# Designing a nanobody against a BrnT family toxin

The target is a bacterial BrnT family toxin: MIDLHRVEGFEWDPGNARKNEKHGVTQAEAEQIFVNEPLLLLADDKHSHREARFYALGKTNEERLLHISFTFRGNGTRIRIISARPMHRKERSIYEQKTP

The starting nanobody, numbered sequentially along its chain: QVQLVESGGGLVQAGGSLRLSCAASGFTVSSYRMYWYRQAPGKEREWVAAISRSGGSTRYADSVKGRFTISRDNAKNTVYLQMNSLKPEDTAVYYCNVLAFNSSGRLKSYWGQGTQVTVSA

This is the structural model for those sequences.
């Protein structure tokens, strides 16, 4: 089970900050989905060789629906966002099916 | 300024009960998921319980399910942990925690100073 209970904050550097700007997603928007509900967390077992990767489906304060690829750092205490973008159609369908 | 203050800890015999309180200021408790953690001497801090923003979903570590209940009182801006059927292994400092926006608009984790719970055999 993927859980955020150990998270103490986010890890941002120029690399991931600039990468996410190309999809028009701010750092604040990306962080918001982790406190807003509903929030769906999925493991990406295909990348277990080096570093466990995860996906989050969630929404911003302005109801923007985002897909976020991320990893944990610091023994689970920090979230490093790898990419943040609007949900694709399939992802929106999954998200809306799991929410009222 | 976000601040969390735990209270209600103490010494209790095994099988007893305690209710912990976490008074929050600088944010509204119903706006965020809220958590309880604990840390026993020489051990890593471990998660105990969580309550959703709406309050409709609660989750517990396996070691406390059926004995502990997280709840909140929005009017008092306070989160509670009701601890029943206490065991010596529940001895720890208990902390409440929130991942909340600071005054700069950035998301940050906040912790209280903790309250000691000691359960004697």
């Amino acid at each position: 089970m993927i859980d955020l209970h150990r998270v103490e904050g986010f890890e941002w550097d120029p690399g991931n900050a600039r990468k996410n700007e190309k999809h028009g997603v701010t750092q604040a928007e990306a962080e918001q989905i982790f406190v807003n509900e509903p929030l769906l967390l999925l493991a990406d077992d295909k990348h277990s060789h080096r570093e466990a990767r995860f996906y989050a489906l969630g929404k911003t304060n302005e109801e923007r629906l985002l897909h976020i690829s991320f990893t944990f750092r610091g023994n689970g205490t920090r979230i490093r966002i790898i990419s943040a973008r609007p949900m694709h159609r399939k992802e929106r369908s999954i998200y809306e099916q799991k929410t009222p | 300024q976000v601040q969390l203050v735990e209270s209600g800890g103490g010494l209790v015999q095994a099988g007893g009960s305690l209710r912990l309180s976490c008074a929050a200021s600088g944010f509204t408790v119903s706006s965020y998921r809220m958590y309880w953690y604990r840390q026993a001497p020489g051990k890593e801090r471990e998660w105990v319980a969580a309550i959703s923003r709406s309050g409709g979903s609660t989750r517990y570590a396996d070691s406390v399910k059926g004995r502990f209940t997280i709840s909140r009182d929005n009017a008092k801006n306070t989160v509670y942990l009701q601890m029943n059927s206490l065991k010596p292994e529940d001895t720890a400092v208990y902390y409440c925690n929130v991942l909340a926006f600071n005054s700069s608009g950035r998301l940050k984790s906040y912790w209280g100073q903790g309250t000691q719970v000691t359960v004697s055999a």

All structures and binding outcomes here are computed rather than measured.

## The binding loops and target Glu37

Given R33K, R53K and R106Y in round 1, the variant is expected to fall short of the starting design, our first incumbent. Binder Arg33 forms a salt bridge with target Glu37, Arg53 hydrogen-bonds to target Asn36, and Arg106 pairs with target Glu31. The variant has no reliable pose, so we cannot tell which replacement matters.

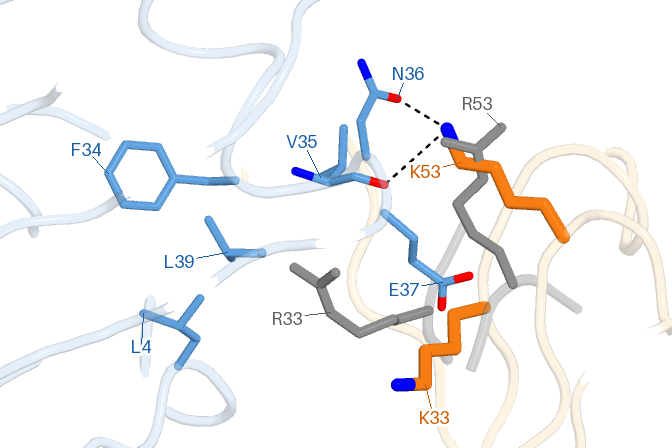
R53K and R33K near target Phe34, Asn36 and Glu37, with old side chains gray, new ones orange and target residues blue. Here and below, any dashes link polar atoms that lie close in one sampled model; the discussion ignores those that don't recur across predictions.

Round 2 tests S52Y and F101S, and this binder is predicted to bind far more strongly than the incumbent. In CDR2, Tyr52 rests against target Glu37, which Ser52 only grazes, while in CDR3, Ser101 gives up Phe101's contact with target Gln32. Binder Ser54 gains hydrogen bonds to Glu37 as Arg33 loses its salt bridge. CDR2 may be seating better, though neither mutation is tested alone. Both carry forward.

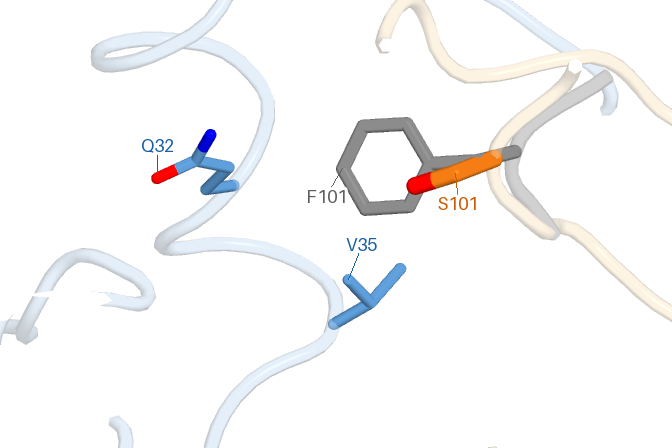
F101S beside target Gln32 and Val35.

## CDR3 and the target helix

Under Y52L, S101L, L107I and S109D in round 3, the modelled interface becomes far weaker. In the incumbent, binder Leu107 lies against target Phe10, Glu31 and Val35, and Ser109 makes a backbone hydrogen bond with target Glu8. Asp109 might repel that glutamate, but no dependable pose emerges to check.

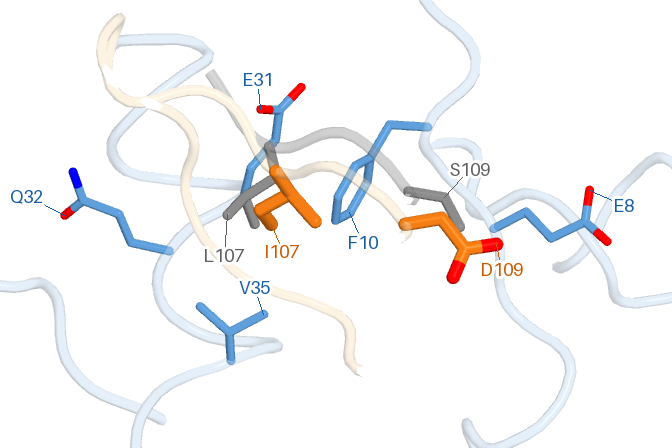
L107I and S109D near target Glu8, Phe10, Glu31 and Val35.

Round 4 builds Y32I, R59I, L107D and S109N into the incumbent, giving a far weaker predicted binder. Ile59 replaces an arginine touching target Met1, and Asp107 brings negative charge to a greasy patch beside target Glu31. That mismatch is a plausible culprit, although the pose is unresolved.

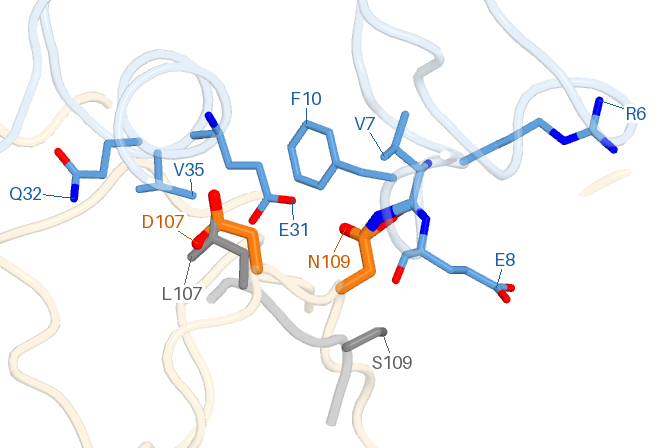
L107D and S109N near target Glu8, Phe10, Glu31 and Val35.

Given Y35H, R53Y, S54A and L107M, the round 5 variant is expected to fall far below the incumbent. Binder Tyr35 rests on target His5, Arg53 bonds to target Asn36, and Ser54 offers Glu37 a hydroxyl that alanine lacks. With the variant's placement uncertain, these possible costs cannot be separated.

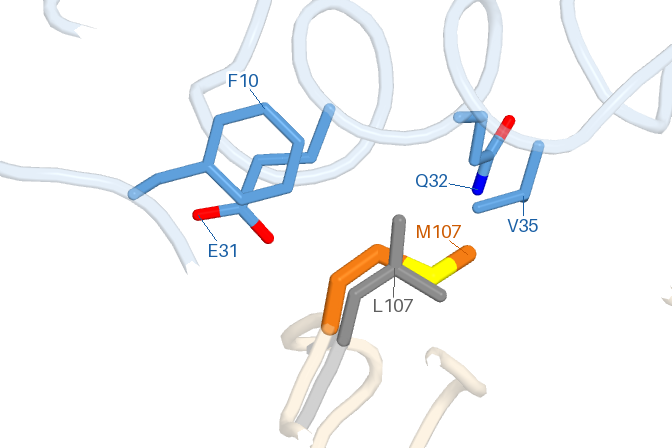
L107M beside target Phe10, Glu31 and Val35.

Round 6 tests R106K alone, and the binder is predicted to bind far more weakly. Binder Arg106 hydrogen-bonds to target Gln27, lies along Ala28 and forms a salt bridge with Glu31. Lysine keeps the charge, yet the model can no longer place the binder reliably. Arginine's longer reach and flat guanidinium group, able to bond in several directions, probably matter here.

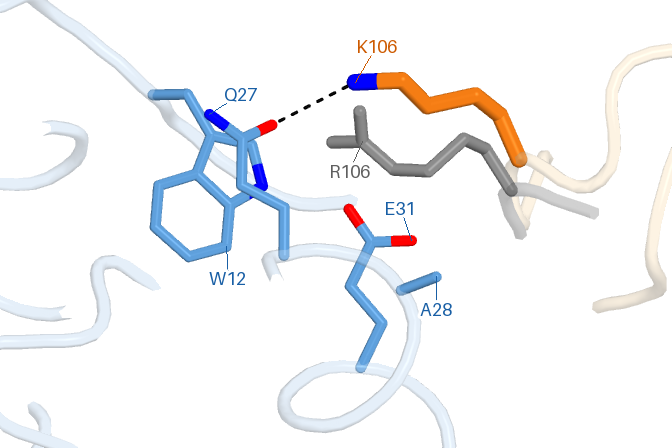
R106K beside target Gln27, Ala28 and Glu31.

Under L107G in round 7, the predicted interface becomes stronger. Binder Gly107 loses leucine's packing but keeps the backbone hydrogen bond to target Glu31. Gly105 gains a backbone bond to target Gln32, and Arg33 recovers its salt bridge with Glu37, while binder bonds to target Asn36 and Glu8 disappear. Leucine may have been holding the loop slightly out of position. Gly107 joins the incumbent.

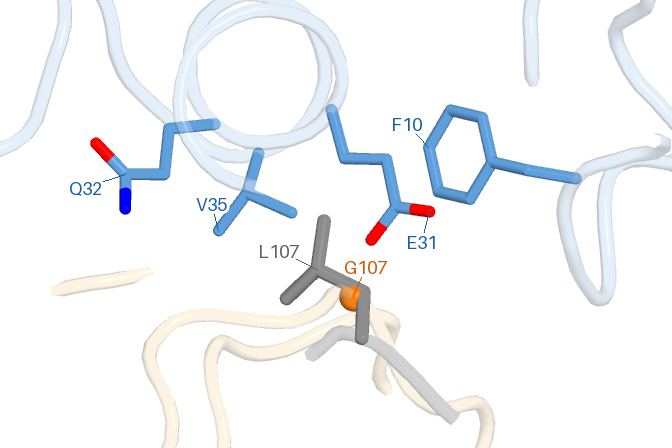
L107G beside target Phe10, Glu31, Gln32 and Val35.

The round 8 variant adds R106K and S109T, and is computed to be a far weaker binder. Binder Thr109 gains hydrogen bonds to the backbone of target Val7 and Glu8, although Trp111 loses touch with Glu8. Lys106 only brushes target Glu31, without the salt bridge or the Gln27 bond. Round 6 makes lysine the likelier cause.

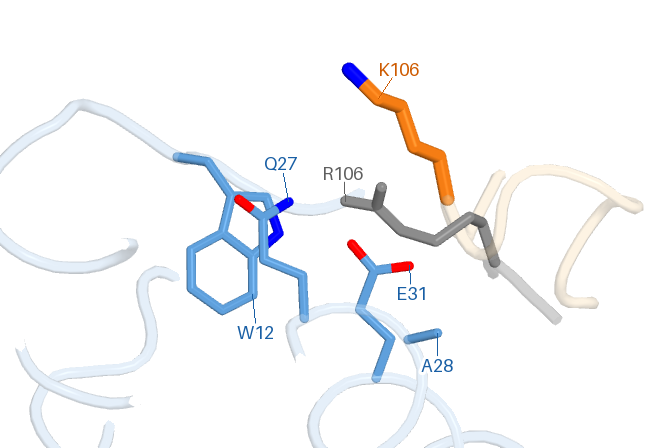
R106K near target Gln27, Ala28 and Glu31.

## CDR2 and the flanks of CDR3

Given R53P in round 9, the variant is expected to roughly equal the incumbent, which stays. Proline has no backbone NH to donate, and binder position 53 loses its hydrogen bond to target Glu37 while still packing there. Binder Tyr52 also leaves Glu37. Apparently Arg53 contributes little at this stage.

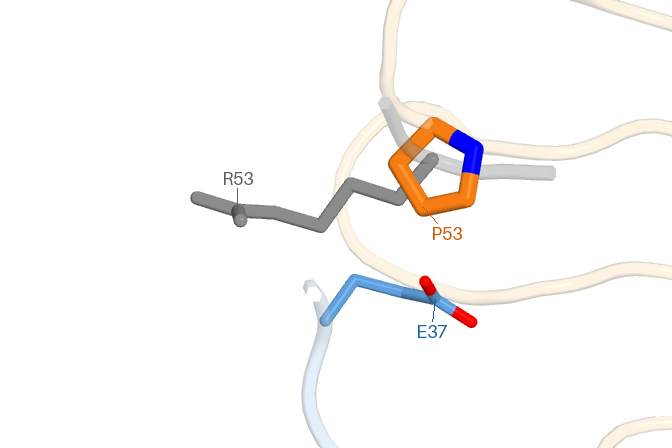
R53P beside target Glu37.

Round 10 tests G105N and S109G, and predicted binding is far weaker. Binder Gly105 bonds through its backbone to target Gln32, and Ser109 touches target Glu8. Removing one glycine and adding another could reshape CDR3, but there is no trustworthy pose to confirm it.

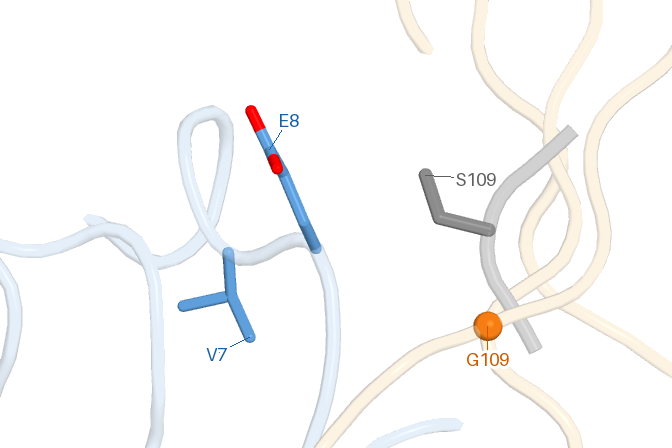
S109G beside target Val7 and Glu8.

Under R33S, S54D, S101Y and S104T in round 11, the modelled interface becomes far weaker, with no settled pose. Binder Ser101 and Ser104 only skim the target, whereas Arg33 and Ser54 both engage target Glu37. Removing a positive partner and placing aspartate beside that glutamate is probably unfavorable.

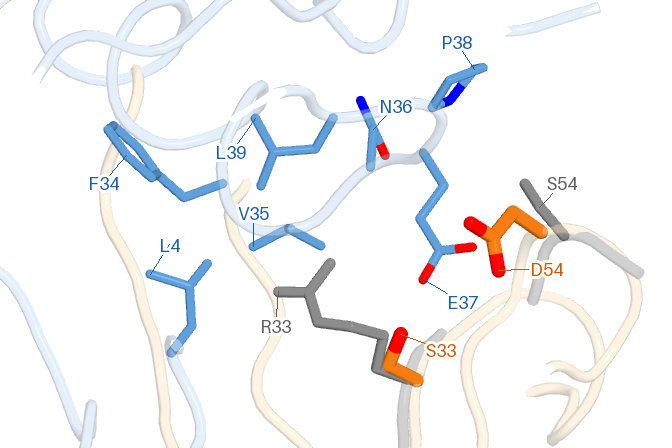
R33S and S54D near target Phe34 and Glu37, with the variant laid onto the earlier design's pose.

The round 12 variant carries R59H, S101I and G107M, and is predicted to be much the weaker binder. Binder Arg59 now forms a salt bridge with target Asp3, which the shorter, mostly neutral histidine is unlikely to keep. Ile101 and Met107 may also crowd the target helix, though the variant's position is uncertain.

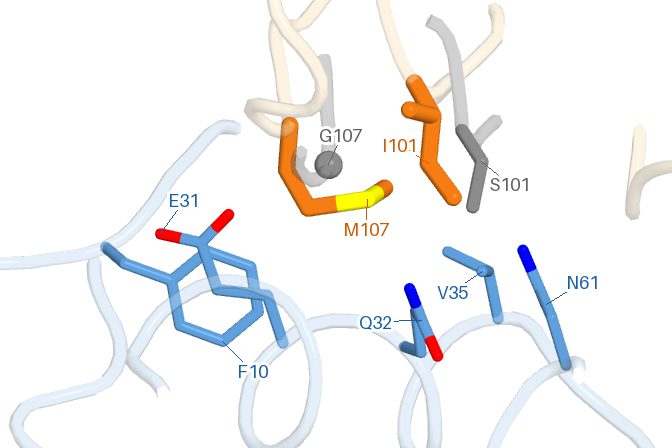
G107M and S101I near target Phe10, Gln32, Val35 and Asn61.

Given Y52A, R59V, G105S and R106Q, the round 13 variant is expected to fall far short of the incumbent. It removes the binder ring resting on target Glu37 and the charges paired with target Asp3 and Glu31, and alters the glycine beside Gln32. No convincing pose remains, and any of these changes could contribute.

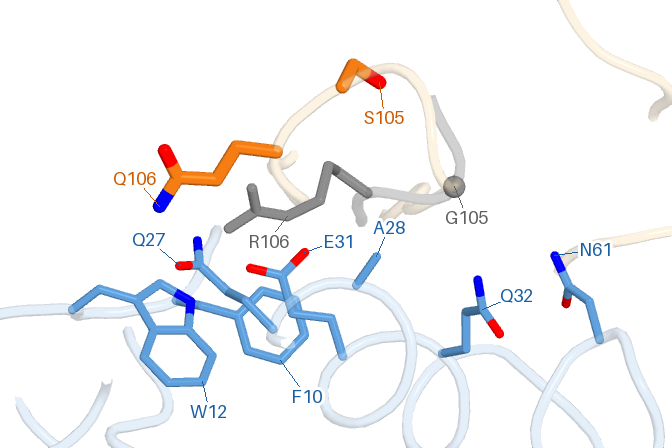
R106Q and G105S near target Gln27, Glu31 and Gln32.

## The target's N-terminal stretch and Val35

Round 14 tests Y35R, G107V, K108R and S109A, and this binder is predicted to bind more strongly. Where binder Tyr35 only packs on target His5, Arg35 also hydrogen-bonds to the backbone of His5 and Val7. Val107 restores packing on target Phe10 and Val35 while keeping the Glu31 backbone bond, perhaps because it is more compact than leucine. Arg108 and Ala109 make only glancing contact. Binder Ser101 gains a bond to target Asn61, and Arg33 lets go of Phe34 and Glu37. The mutations carry forward together, with the credit undivided.

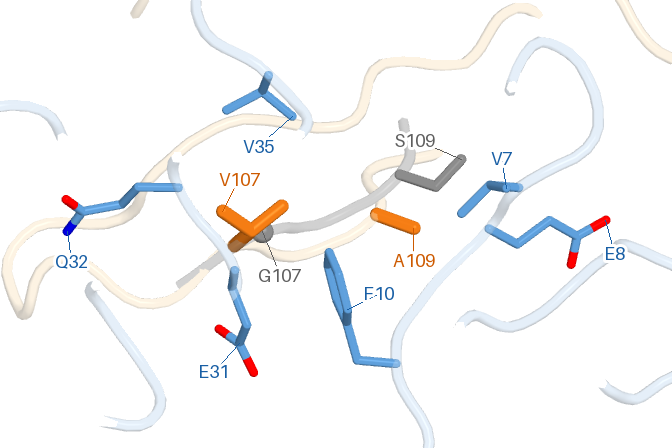
G107V and S109A near target Glu8, Phe10, Glu31 and Val35.

Under R35Y, R106S and R108D in round 15, the computed interface becomes weaker. Binder Tyr35 keeps the packing on target His5 but loses arginine's hydrogen bonds. Ser106 loses the Gln27 bond and Glu31 salt bridge, and Asp108 makes no lasting contact. Regained contacts elsewhere, including binder Arg33 with target Phe34, apparently do not compensate.

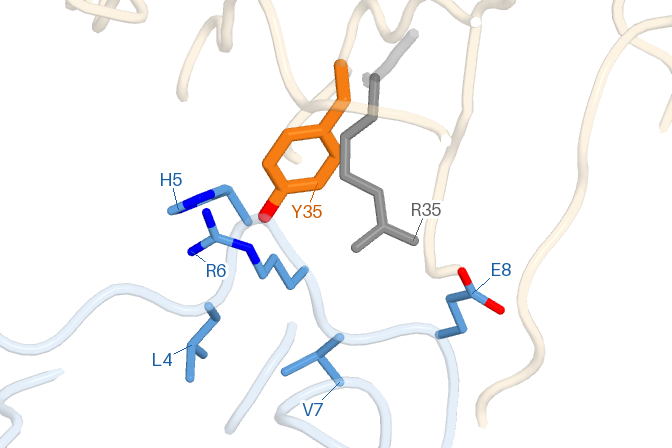
R35Y beside target His5 and Val7.

The round 16 variant adds Y32K, R53W and L99N to the incumbent, and is the stronger predicted binder. Binder Lys32 trades packing on target Val35 for a hydrogen bond to its backbone. Trp53 gives up Arg53's bond to that backbone but spreads across target Val35, Asn36, Glu37 and Leu39. Asn99 exchanges leucine's packing on Val7 and Val35 for a bond to the Glu8 backbone. Binder Arg33, Tyr37 and Tyr52 gain bonds to target Phe34, Glu8 and Asp3, respectively. Broader coverage and better polar pairing may both help, and all three mutations are kept.

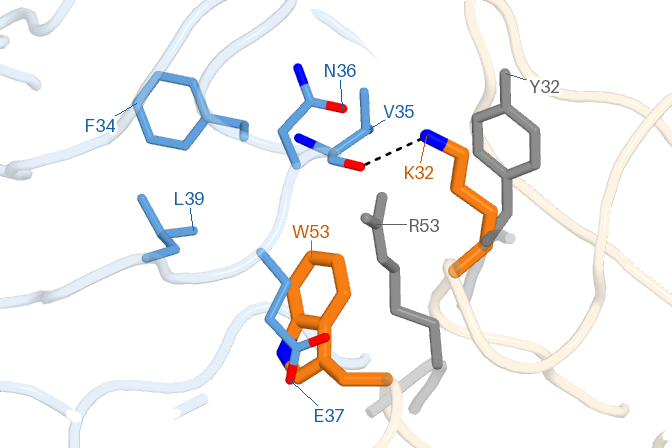
R53W and Y32K near target Val35, Asn36, Glu37 and Leu39.

## What the target wants from a binder

The round 16 design is the best overall, with a confidently modelled interface and far stronger predicted binding than the start: QVQLVESGGGLVQAGGSLRLSCAASGFTVSSKRMRWYRQAPGKEREWVAAIYWSGGSTRYADSVKGRFTISRDNAKNTVYLQMNSLKPEDTAVYYCNVNASNSSGRVRAYWGQGTQVTVSA

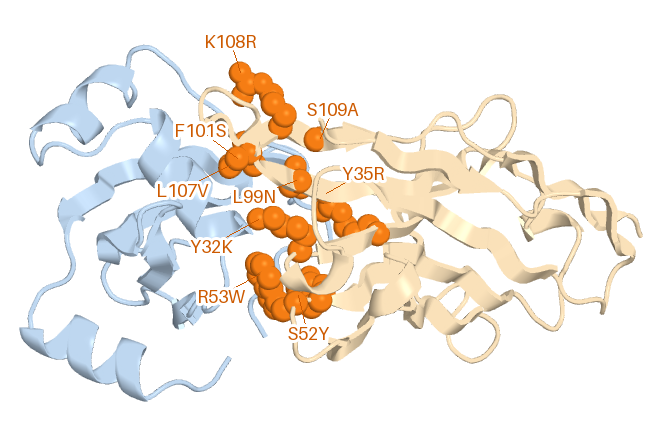
The final complex, with the target pale blue, the binder pale orange and side chains that differ from the start as orange spheres.

Along the target helix, the predictions most clearly favor binder Arg106, reaching target Gln27 and Glu31. Even lysine substitutes poorly. Beside it they favor Gly105 and a compact residue at 107: glycine beats leucine in isolation, and valine belongs to a later improvement.

At the target's N-terminal stretch, they favor hydrogen-bond donors and positive charge. Binder Arg35 and Asn99 engage exposed backbone, Tyr52 and Arg59 meet Asp3, and framework Tyr37 and Arg45 meet Glu8. Around target Val35 to Leu39, they favor a broad ring at binder position 53, a hydroxyl at 54, and Lys32 and Arg33 to bond with the backbone.

The predictions discourage replacing Arg106, adding acidic residues near the target's glutamates, and putting bulk at binder position 101, where serine bonds to target Asn61. Apart from the single mutations at 53, 106 and 107, these preferences are inferred from combined changes and modelled contacts, so hold them more loosely.